The target is bacterioferritin, a bacterial iron-storage protein: MQGDKKVIEQLNTALLSELTAIAQYMTQSEICQGWGYKRLGDLTKARAIEEMKHAEGLIERIIFLDSIPAATIGLKPRFGANVQEQIEIDLKDEQDAVRDYNEAAKICDKAGDGGSRALFERMIGDEERHADFLEAQLHAIKELGVANYLAQQMGGK

The starting design is a 63-residue helical minibinder: MKKFAREFLEQLLEILKRIGKKNPGKKDKLAEFLKKVFKNFSDEGDEEMVEEVLKYVMKFFER

The predicted pose of the binder on its target:
């Protein structure tokens, strides 16, 4: 089925963001595991898996609309100097995704593409839940101090 | 970085295999996307690994 050009552009922009997020979270998970923060590493890996589901849905939708997914030129994962800085970066990225996907949903609705709109709306919900989780982590860091927070992330018990 | 790139490509490959199985008439477009992804990673200087992985993957999409 032939898709609207603006909708396909939004789907490809979202795909680049999701692939970037996957790269970012997979790398963070490996770093956390190597530092012994098993709990945080496992949670971050689970987040990467959720972003993979978003990417799968986006790729399948682009193909359904008779387009080819965009090249991955421009993946720019961002890494902080420590766990707290990384959580702040990830929260900003999730908040940007919520904003951008809300705009994409409006574009889909205006184009009469309900299937693409529904995909963005599901992704918005998932991104909002993760943003809430990240905000809770920053709150815990503030209340416990980073050392006590990290002690809770070592896992195993 | 090589471990990350390999794992990322493997996960992406599994996604594309699932989509291709569900949409067999779309395998050419999926193969085109995958070639672009591998080209980006081979520009990072890991060409030999990327080309070997691409060969095995393209066999799947040709079938």
């Amino acid at each position: 089925m032939q898709g609207d050009k603006k909708v396909i552009e939004q789907l490809n922009t979202a795909l680049l963001s999701e692939l970037t997020a996957i790269a970012q979270y997979m790398t963070q998970s490996e770093i956390c595991q190597g530092w012994g923060y098993k709990r945080l590493g496992d949670l971050t890996k689970a987040r990467a898996i959720e972003e993979m589901k978003h990417a799968e849905g986006l790729i399948e939708r682009i193909i359904f609309l008779d387009s080819i997914p965009a090249a991955t030129i421009g993946l720019k994962p961002r890494f902080g100097a420590n766990v707290q800085e990384q959580i702040e970066i990830d929260l900003k990225d999730e908040q940007d995704a919520v904003r951008d996907y809300n705009e994409a949903a409006k574009i889909c609705d205006k184009a009469g593409d309900g299937g693409s709109r529904a995909l963005f709306e599901r992704m918005i919900g998932d991104e909002e839940r993760h943003a809430d989780f990240l905000e809770a982590q920053l709150h815990a860091i503030k209340e416990l101090g980073v050392a006590n927070y990290l002690a809770q992330q070592m896992g195993g018990k | 970085m090589k471990k990350f790139a390999r794992e990322f490509l493997e996960q992406l490959l599994e996604i594309l295999k699932r989509i291709g199985k569900k949409n067999p008439g779309k395998k050419d477009k999926l193969a085109e996307f995958l070639k672009k992804v591998f080209k980006n990673f081979s520009d990072e200087g890991d060409e030999e690994m990327v080309e070997e992985v691409l060969k095995y993957v393209m066999k799947f999409f040709e079938r």

The site spans target helices and a neighboring loop, with hydrophobic residues such as Met26, Met52, Ile59 and Ile63 bordered by charged ones. The binder lays its first two helices across it. Every structure and binding effect here is computed rather than measured. Each trial makes substitutions in the current lead, the best binder so far.

## Trial 1: Positions 11, 19 and 29

Binder Gln11 contacts target Met52, Ile19 rests against target Glu56, Ile59 and Glu60, and Lys29 forms a salt bridge with target Asp66. Are Gln11→Thr, Ile19→Ser and Lys29→Arg harmful or helpful to the complex?

Very harmful, in the prediction, and no reliable bound arrangement emerges. Small, polar serine probably cannot cover target Ile59 as isoleucine does.

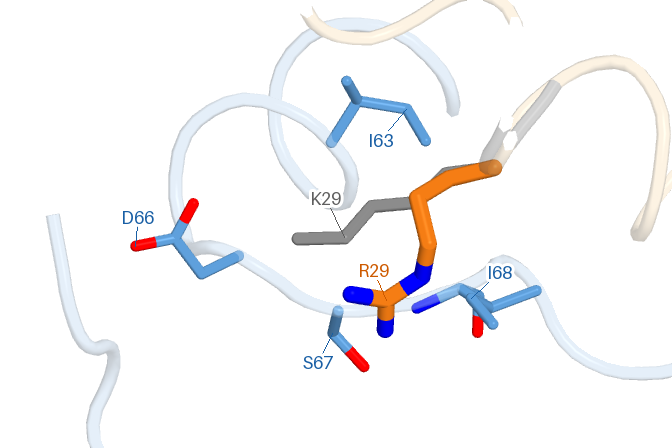
Lys29→Arg, overlaid on the earlier pose near target Ile63, Asp66 and Ile68, with the old side chain gray, the new one orange and target residues blue. Here and below, any dashes link polar atoms that lie close in one sampled model; the text follows the consensus of the predictions, so the two can differ.

## Trial 2: Positions 3, 16, 33 and 37

Binder Lys3 pairs with target Glu30, Leu16 and Phe33 both contact target Ile59, and Val37 grazes target Thr72. Are Lys3→Leu, Leu16→Arg, Phe33→Leu and Val37→Leu worth making?

Probably not: predicted binding falls sharply, and the binder's placement becomes uncertain. Adding charge beside target Ile59 while removing an aromatic ring may spoil the hydrophobic packing.

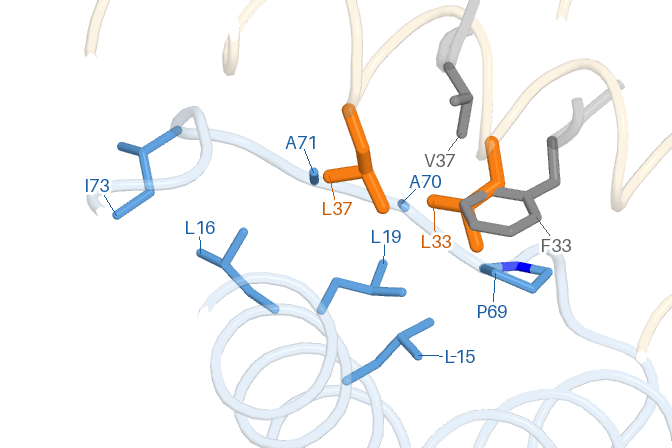
Phe33→Leu and Val37→Leu near target Leu15, Leu19 and Pro69.

## Trial 3: Positions 4, 16, 18 and 29

Binder Phe4 touches target Ala23 and Leu16 touches target Ile59, while Arg18 and Lys29 pair with target Glu56 and Asp66. Which way do Phe4→Val, Leu16→Lys, Arg18→Gln and Lys29→Ile shift affinity?

Downward, by prediction, with no dependable pose. A charge at position 16 is again a suspect, as is removing the salt bridges.

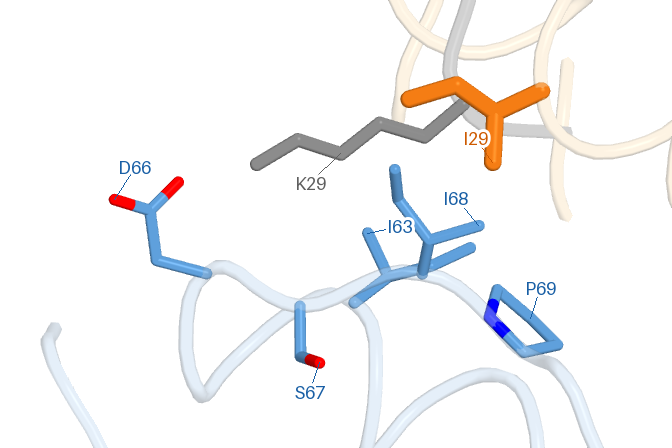
Lys29→Ile beside target Ile63, Asp66 and Ile68.

## Trial 4: Positions 4, 7, 12 and 40

Binder Phe4 meets target Ala23, and Glu7 pairs with target Lys45. Leu12 brushes target Leu19 and Ile59, and Asn40 skims the target loop. Is a variant with Phe4→Met, Glu7→Ser, Leu12→Tyr and Asn40→Thr worth synthesizing for tighter binding?

No, it is predicted to bind worse. Tyrosine may be too bulky at position 12, though there is no trustworthy pose to check.

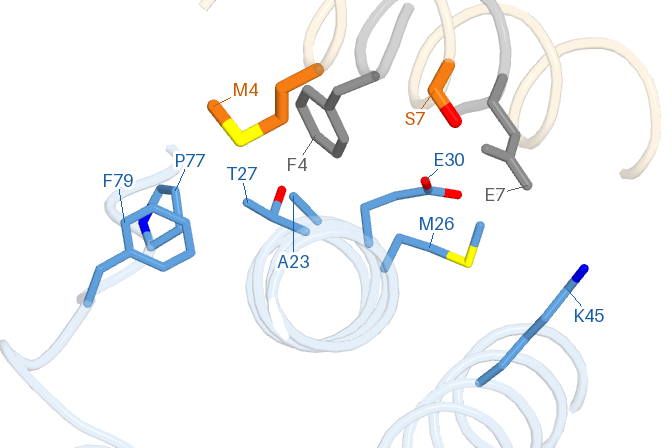
Phe4→Met and Glu7→Ser near target Ala23, Met26 and Lys45.

## Trial 5: Positions 2 and 40

Binder Lys2 has no lasting contact, and Asn40 only just reaches target Ala71, Thr72 and Ile73. Are Lys2→Asn and Asn40→Glu predicted to strengthen or weaken binding?

They are predicted to strengthen it, and this becomes the current lead. Glu40 lies against target Thr72 and Ile73 and hydrogen bonds to the latter's backbone. Its longer reach plausibly helps, although the two substitutions are not tested separately.

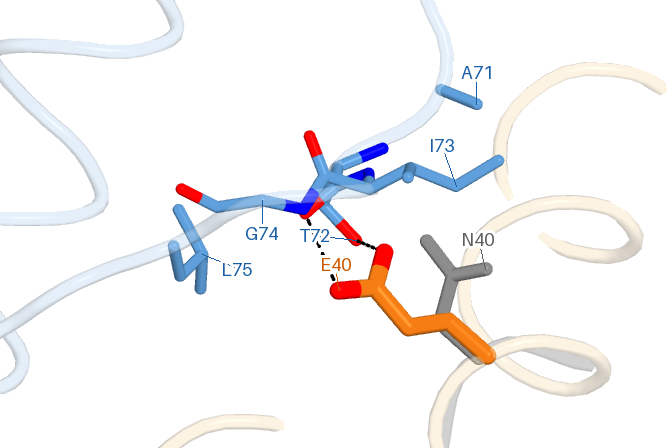
Asn40→Glu beside target Thr72 and Ile73.

## Trial 6: Positions 15, 32 and 40

Binder Ile15 sits against target Met52 and Glu56, Glu32 touches target Ile68, and Glu40 holds the target loop. Can a variant with Ile15→Arg, Glu32→Lys and Glu40→Arg out-bind the current lead?

No, its predicted binding falls far short, without a credible pose. Arginine may suit neither the packing at position 15 nor the backbone contact at 40.

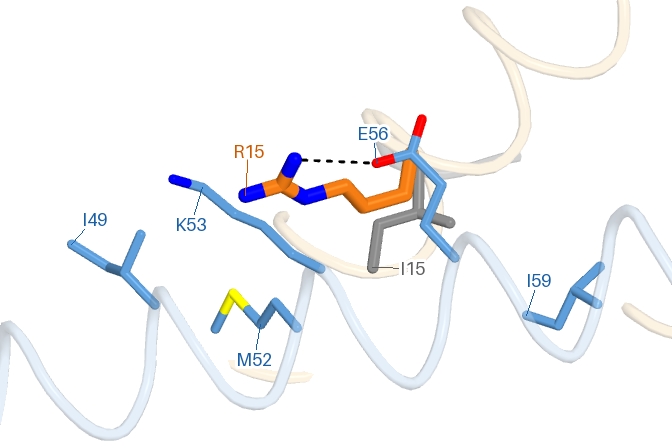
Ile15→Arg near target Met52, Lys53 and Glu56.

## Trial 7: Positions 12 and 29

Binder Leu12 lightly touches target Leu19 and Ile59, while Lys29 lies along the target loop, paired with its Asp66. Do Leu12→Arg and Lys29→Asn help or harm the complex?

They harm it badly in the model, leaving the placement unresolved. Despite its light contact, Leu12 may occupy a hydrophobic space where charge is costly.

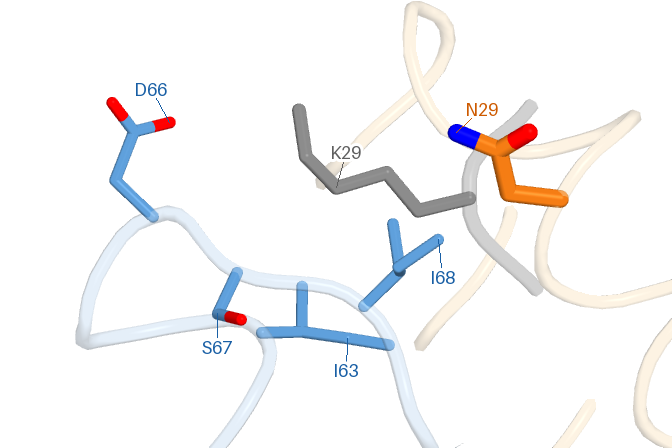
Lys29→Asn beside target Asp66, Ser67 and Ile68.

## Trial 8: Positions 11, 19 and 22

Binder Gln11 contacts target Met52, Ile19 covers target Ile59, and Lys22 pairs with target Glu60. Are Gln11→Tyr, Ile19→Arg and Lys22→His worth a try?

Probably not: a large loss of binding is predicted, with no clear pose. As in trial 1, a polar replacement for Ile19 may sacrifice useful packing.

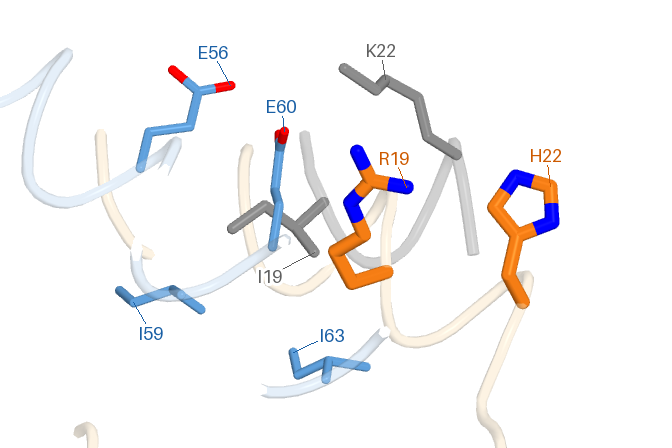
Ile19→Arg and Lys22→His near target Ile59 and Glu60.

## Trial 9: Positions 3, 29, 33 and 40

Binder Lys3 now lacks a stable contact, Lys29 and Glu40 engage the target loop, and Phe33 meets target Ile59, Pro69 and Ala70. For tighter binding, do Lys3→Ala, Lys29→Arg, Phe33→Glu and Glu40→Pro merit synthesis?

No, computed binding is far worse, and the pose is unreliable. Glutamate probably fits poorly among nonpolar neighbors, and proline may disrupt the second helix.

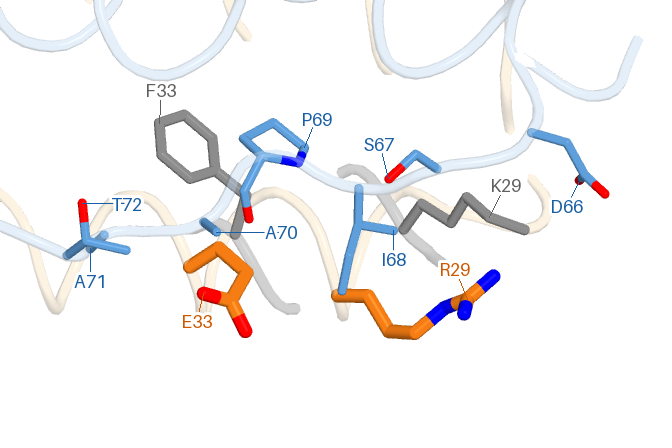
Phe33→Glu and Lys29→Arg near target Asp66, Pro69 and Ala70.

## Trial 10: Positions 7, 11, 33 and 37

Binder Glu7, Gln11 and Phe33 touch target Met26, Met52 and Pro69 respectively, while Val37 has no regular partner. Where do Glu7→Leu, Gln11→His, Phe33→Tyr and Val37→Ala send affinity?

Downward, the model says. His11 adds contact with target Met26, but Leu7 disengages and Tyr33 misses target Ala70. Binder Lys26 also loses its salt bridge to target Asp66. Scattered losses seem to outweigh the gains.

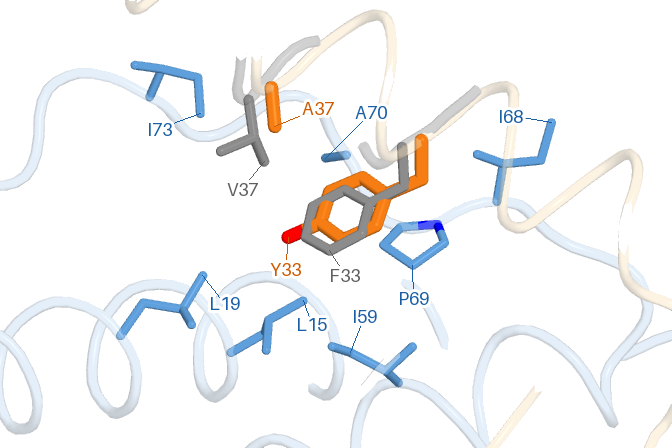
Phe33→Tyr and Val37→Ala near target Leu19, Ile59 and Pro69.

## Trial 11: Positions 3, 4, 11 and 26

Binder Lys3 has no firm contact, Phe4 touches target Ala23, Gln11 touches target Met52, and Lys26 engages target Ile63 and Asp66. Should Lys3→Pro, Phe4→Asn, Gln11→Met and Lys26→Tyr strengthen or weaken binding?

Stronger binding is predicted, and all four carry forward. Asn4 meets target Met26, Thr27 and Glu30, while Met11 nestles among target Met26, Ile49 and Met52. Tyr26 rests on target Ile63 and hydrogen bonds to target Asp66. Broader packing may more than repay the lost salt bridges to that aspartate.

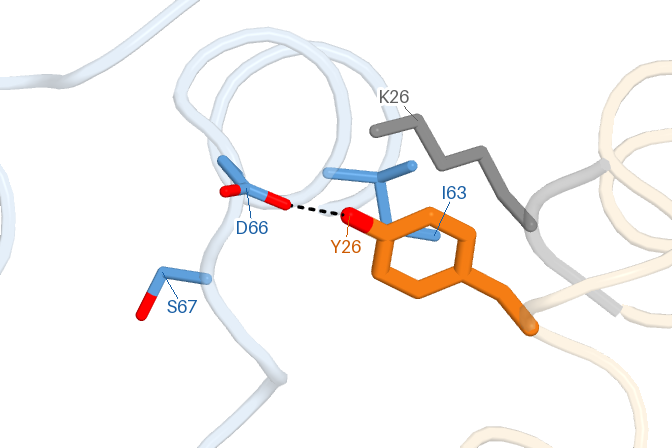
Lys26→Tyr beside target Ile63 and Asp66.

## Trial 12: Positions 7, 29, 40 and 41

Binder Glu7 pairs with target Lys45, and Lys29 touches target Ile68. Glu40 meets target Thr72 and Leu75, and Phe41 meets target Ala23 and Leu75. Can Glu7→Gln, Lys29→Leu, Glu40→Gln and Phe41→Val beat the current lead?

No, modelled binding falls short. Gln7 forfeits the salt bridge, Gln40 moves to target Ile73, and Val41 scarcely reaches target Leu75, suggesting valine is too short.

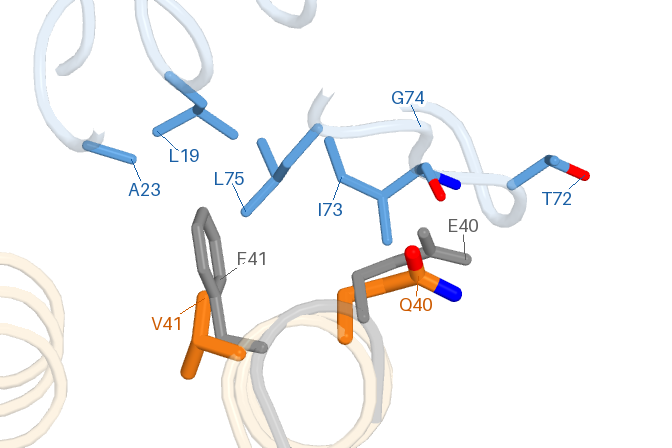
Glu40→Gln and Phe41→Val near target Ala23, Ile73 and Leu75.

## Trial 13: Positions 5, 35 and 60

Binder Ala5, Lys35 and Phe60, one on each helix, make no consistent target contact. Are Ala5→Leu, Lys35→Glu and Phe60→Gln harmful or helpful?

Helpful, by prediction, making this the current lead. Leu5 reaches target Ala23, and binder Asn4 gains a hydrogen bond to the backbone of target Met26. Leucine may fill a gap, though Glu35 and Gln60 could contribute without touching the target.

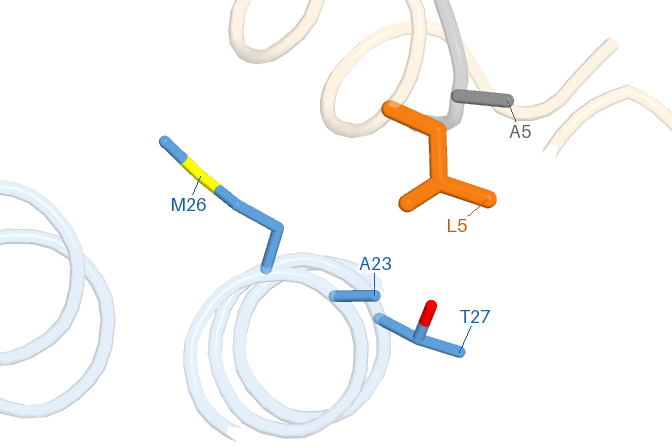
Ala5→Leu near target Ala23, Met26 and Thr27.

## Trial 14: Positions 3, 18 and 40

Binder Pro3 grazes target Glu30, Arg18 pairs with target Glu56, and Glu40 brushes target Ile73 and Gly74. Are Pro3→Lys, Arg18→Ala and Glu40→Ile worth it?

Probably not: binding is predicted to drop steeply. Lys3 remains marginal, Ile40 meets target Ala71, and Ala18 loses contact. The missing salt bridge is a plausible contributor.

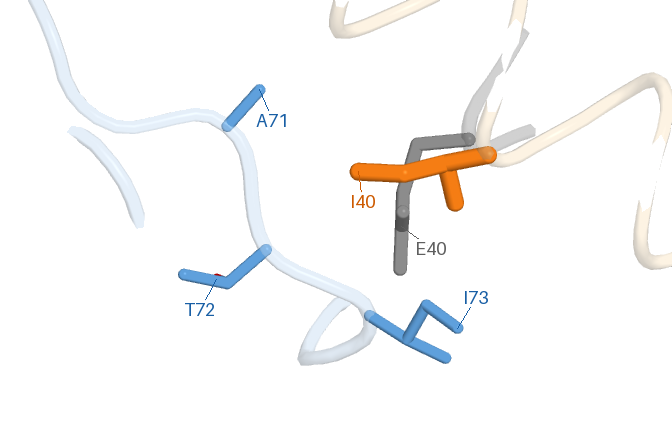
Glu40→Ile near target Ala71 and Ile73, with the old binder overlaid on the new pose.

## Trial 15: Positions 3, 5 and 7

Binder Pro3 skims target Glu30, Leu5 touches target Ala23, and Glu7 pairs with target Lys45. Is the Pro3→Leu, Leu5→Lys and Glu7→Gln variant worth synthesizing for tighter binding?

Probably not: predicted binding is about the same, so the current lead stays. The pose shifts, Lys5 disengages, Leu3 takes over target Ala23, and binder Met1 reaches target Ile31 and Phe79. New packing may offset the lost polar bonds.

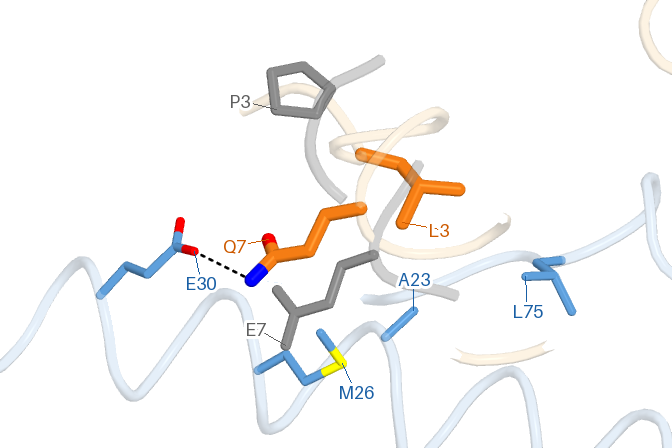
Pro3→Leu and Glu7→Gln near target Ala23 and Met26, with the old binder overlaid on the new pose.

## Trial 16: Positions 23, 29, 39 and 41

Binder Asn23 touches target Ile63, Lys29 touches target Ile68, Lys39 has no steady partner, and Phe41 covers target Leu19, Thr20 and Ala23. Which way do Asn23→His, Lys29→Ala, Lys39→Arg and Phe41→Leu move affinity?

Upward, in the prediction, and all are kept. His23 and Ala29 retain their predecessors' contacts, Leu41 meets target Ala23 and Leu75, and binder Phe8 gains target Ala23. Leucine may allow a closer fit, but the contacts do not clearly explain the gain.

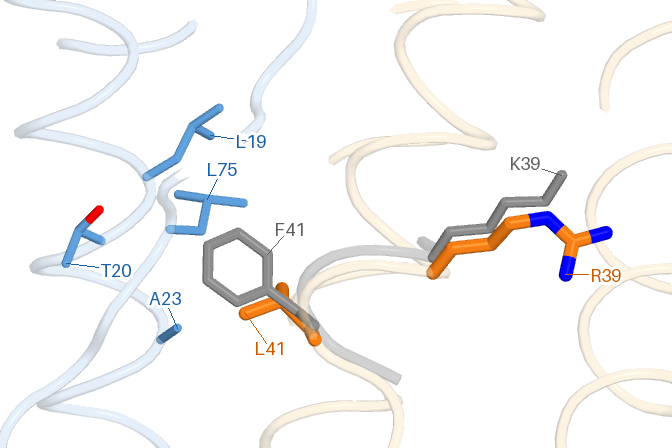
Phe41→Leu and Lys39→Arg with target Leu19, Ala23 and Leu75.

## What bacterioferritin wants

The best design overall comes from trial 16 and is predicted to bind far better than the start: MNPNLREFLEMLLEILKRIGKKHPGYKDALAEFLEKVFRELSDEGDEEMVEEVLKYVMKQFER

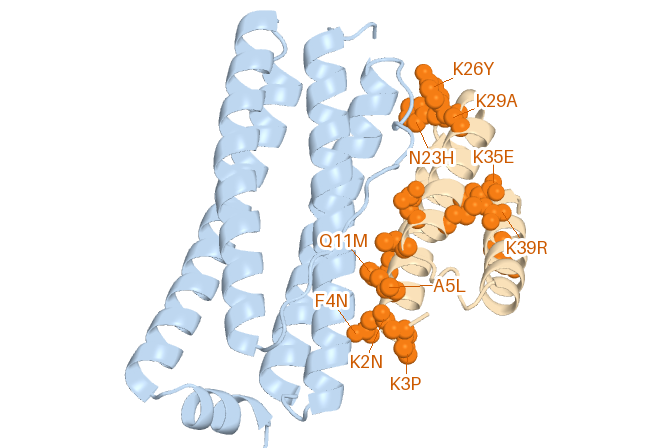
The final complex, with the target pale blue, the binder pale orange and side chains changed from the start as orange spheres.

The predictions favor a hydrophobic face spanning two binder helices. On the first, Leu5, Phe8 and Met11 cover the patch around target Ala23, Met26 and Met52, while Ile15, Leu16 and Ile19 continue toward target Ile59. On the second, Tyr26 and Leu30 cover target Ile63, Phe33 spans target Leu15, Leu19 and Pro69, and Leu41 reaches target Leu75.

Polar side chains are favored at the edges. Binder Asn4 hydrogen bonds around target Glu30, Glu7 and Arg18 pair with target Lys45 and Glu56, and Glu40 lies against the target loop. Position 29 can be as small as alanine.

Because substitutions come in groups, individual lessons remain inferences. Still, the predictions favor keeping Arg18, Phe33 and Glu40, giving position 41 more reach than valine, and avoiding charged or polar side chains at binder positions 12, 15, 16 and 19.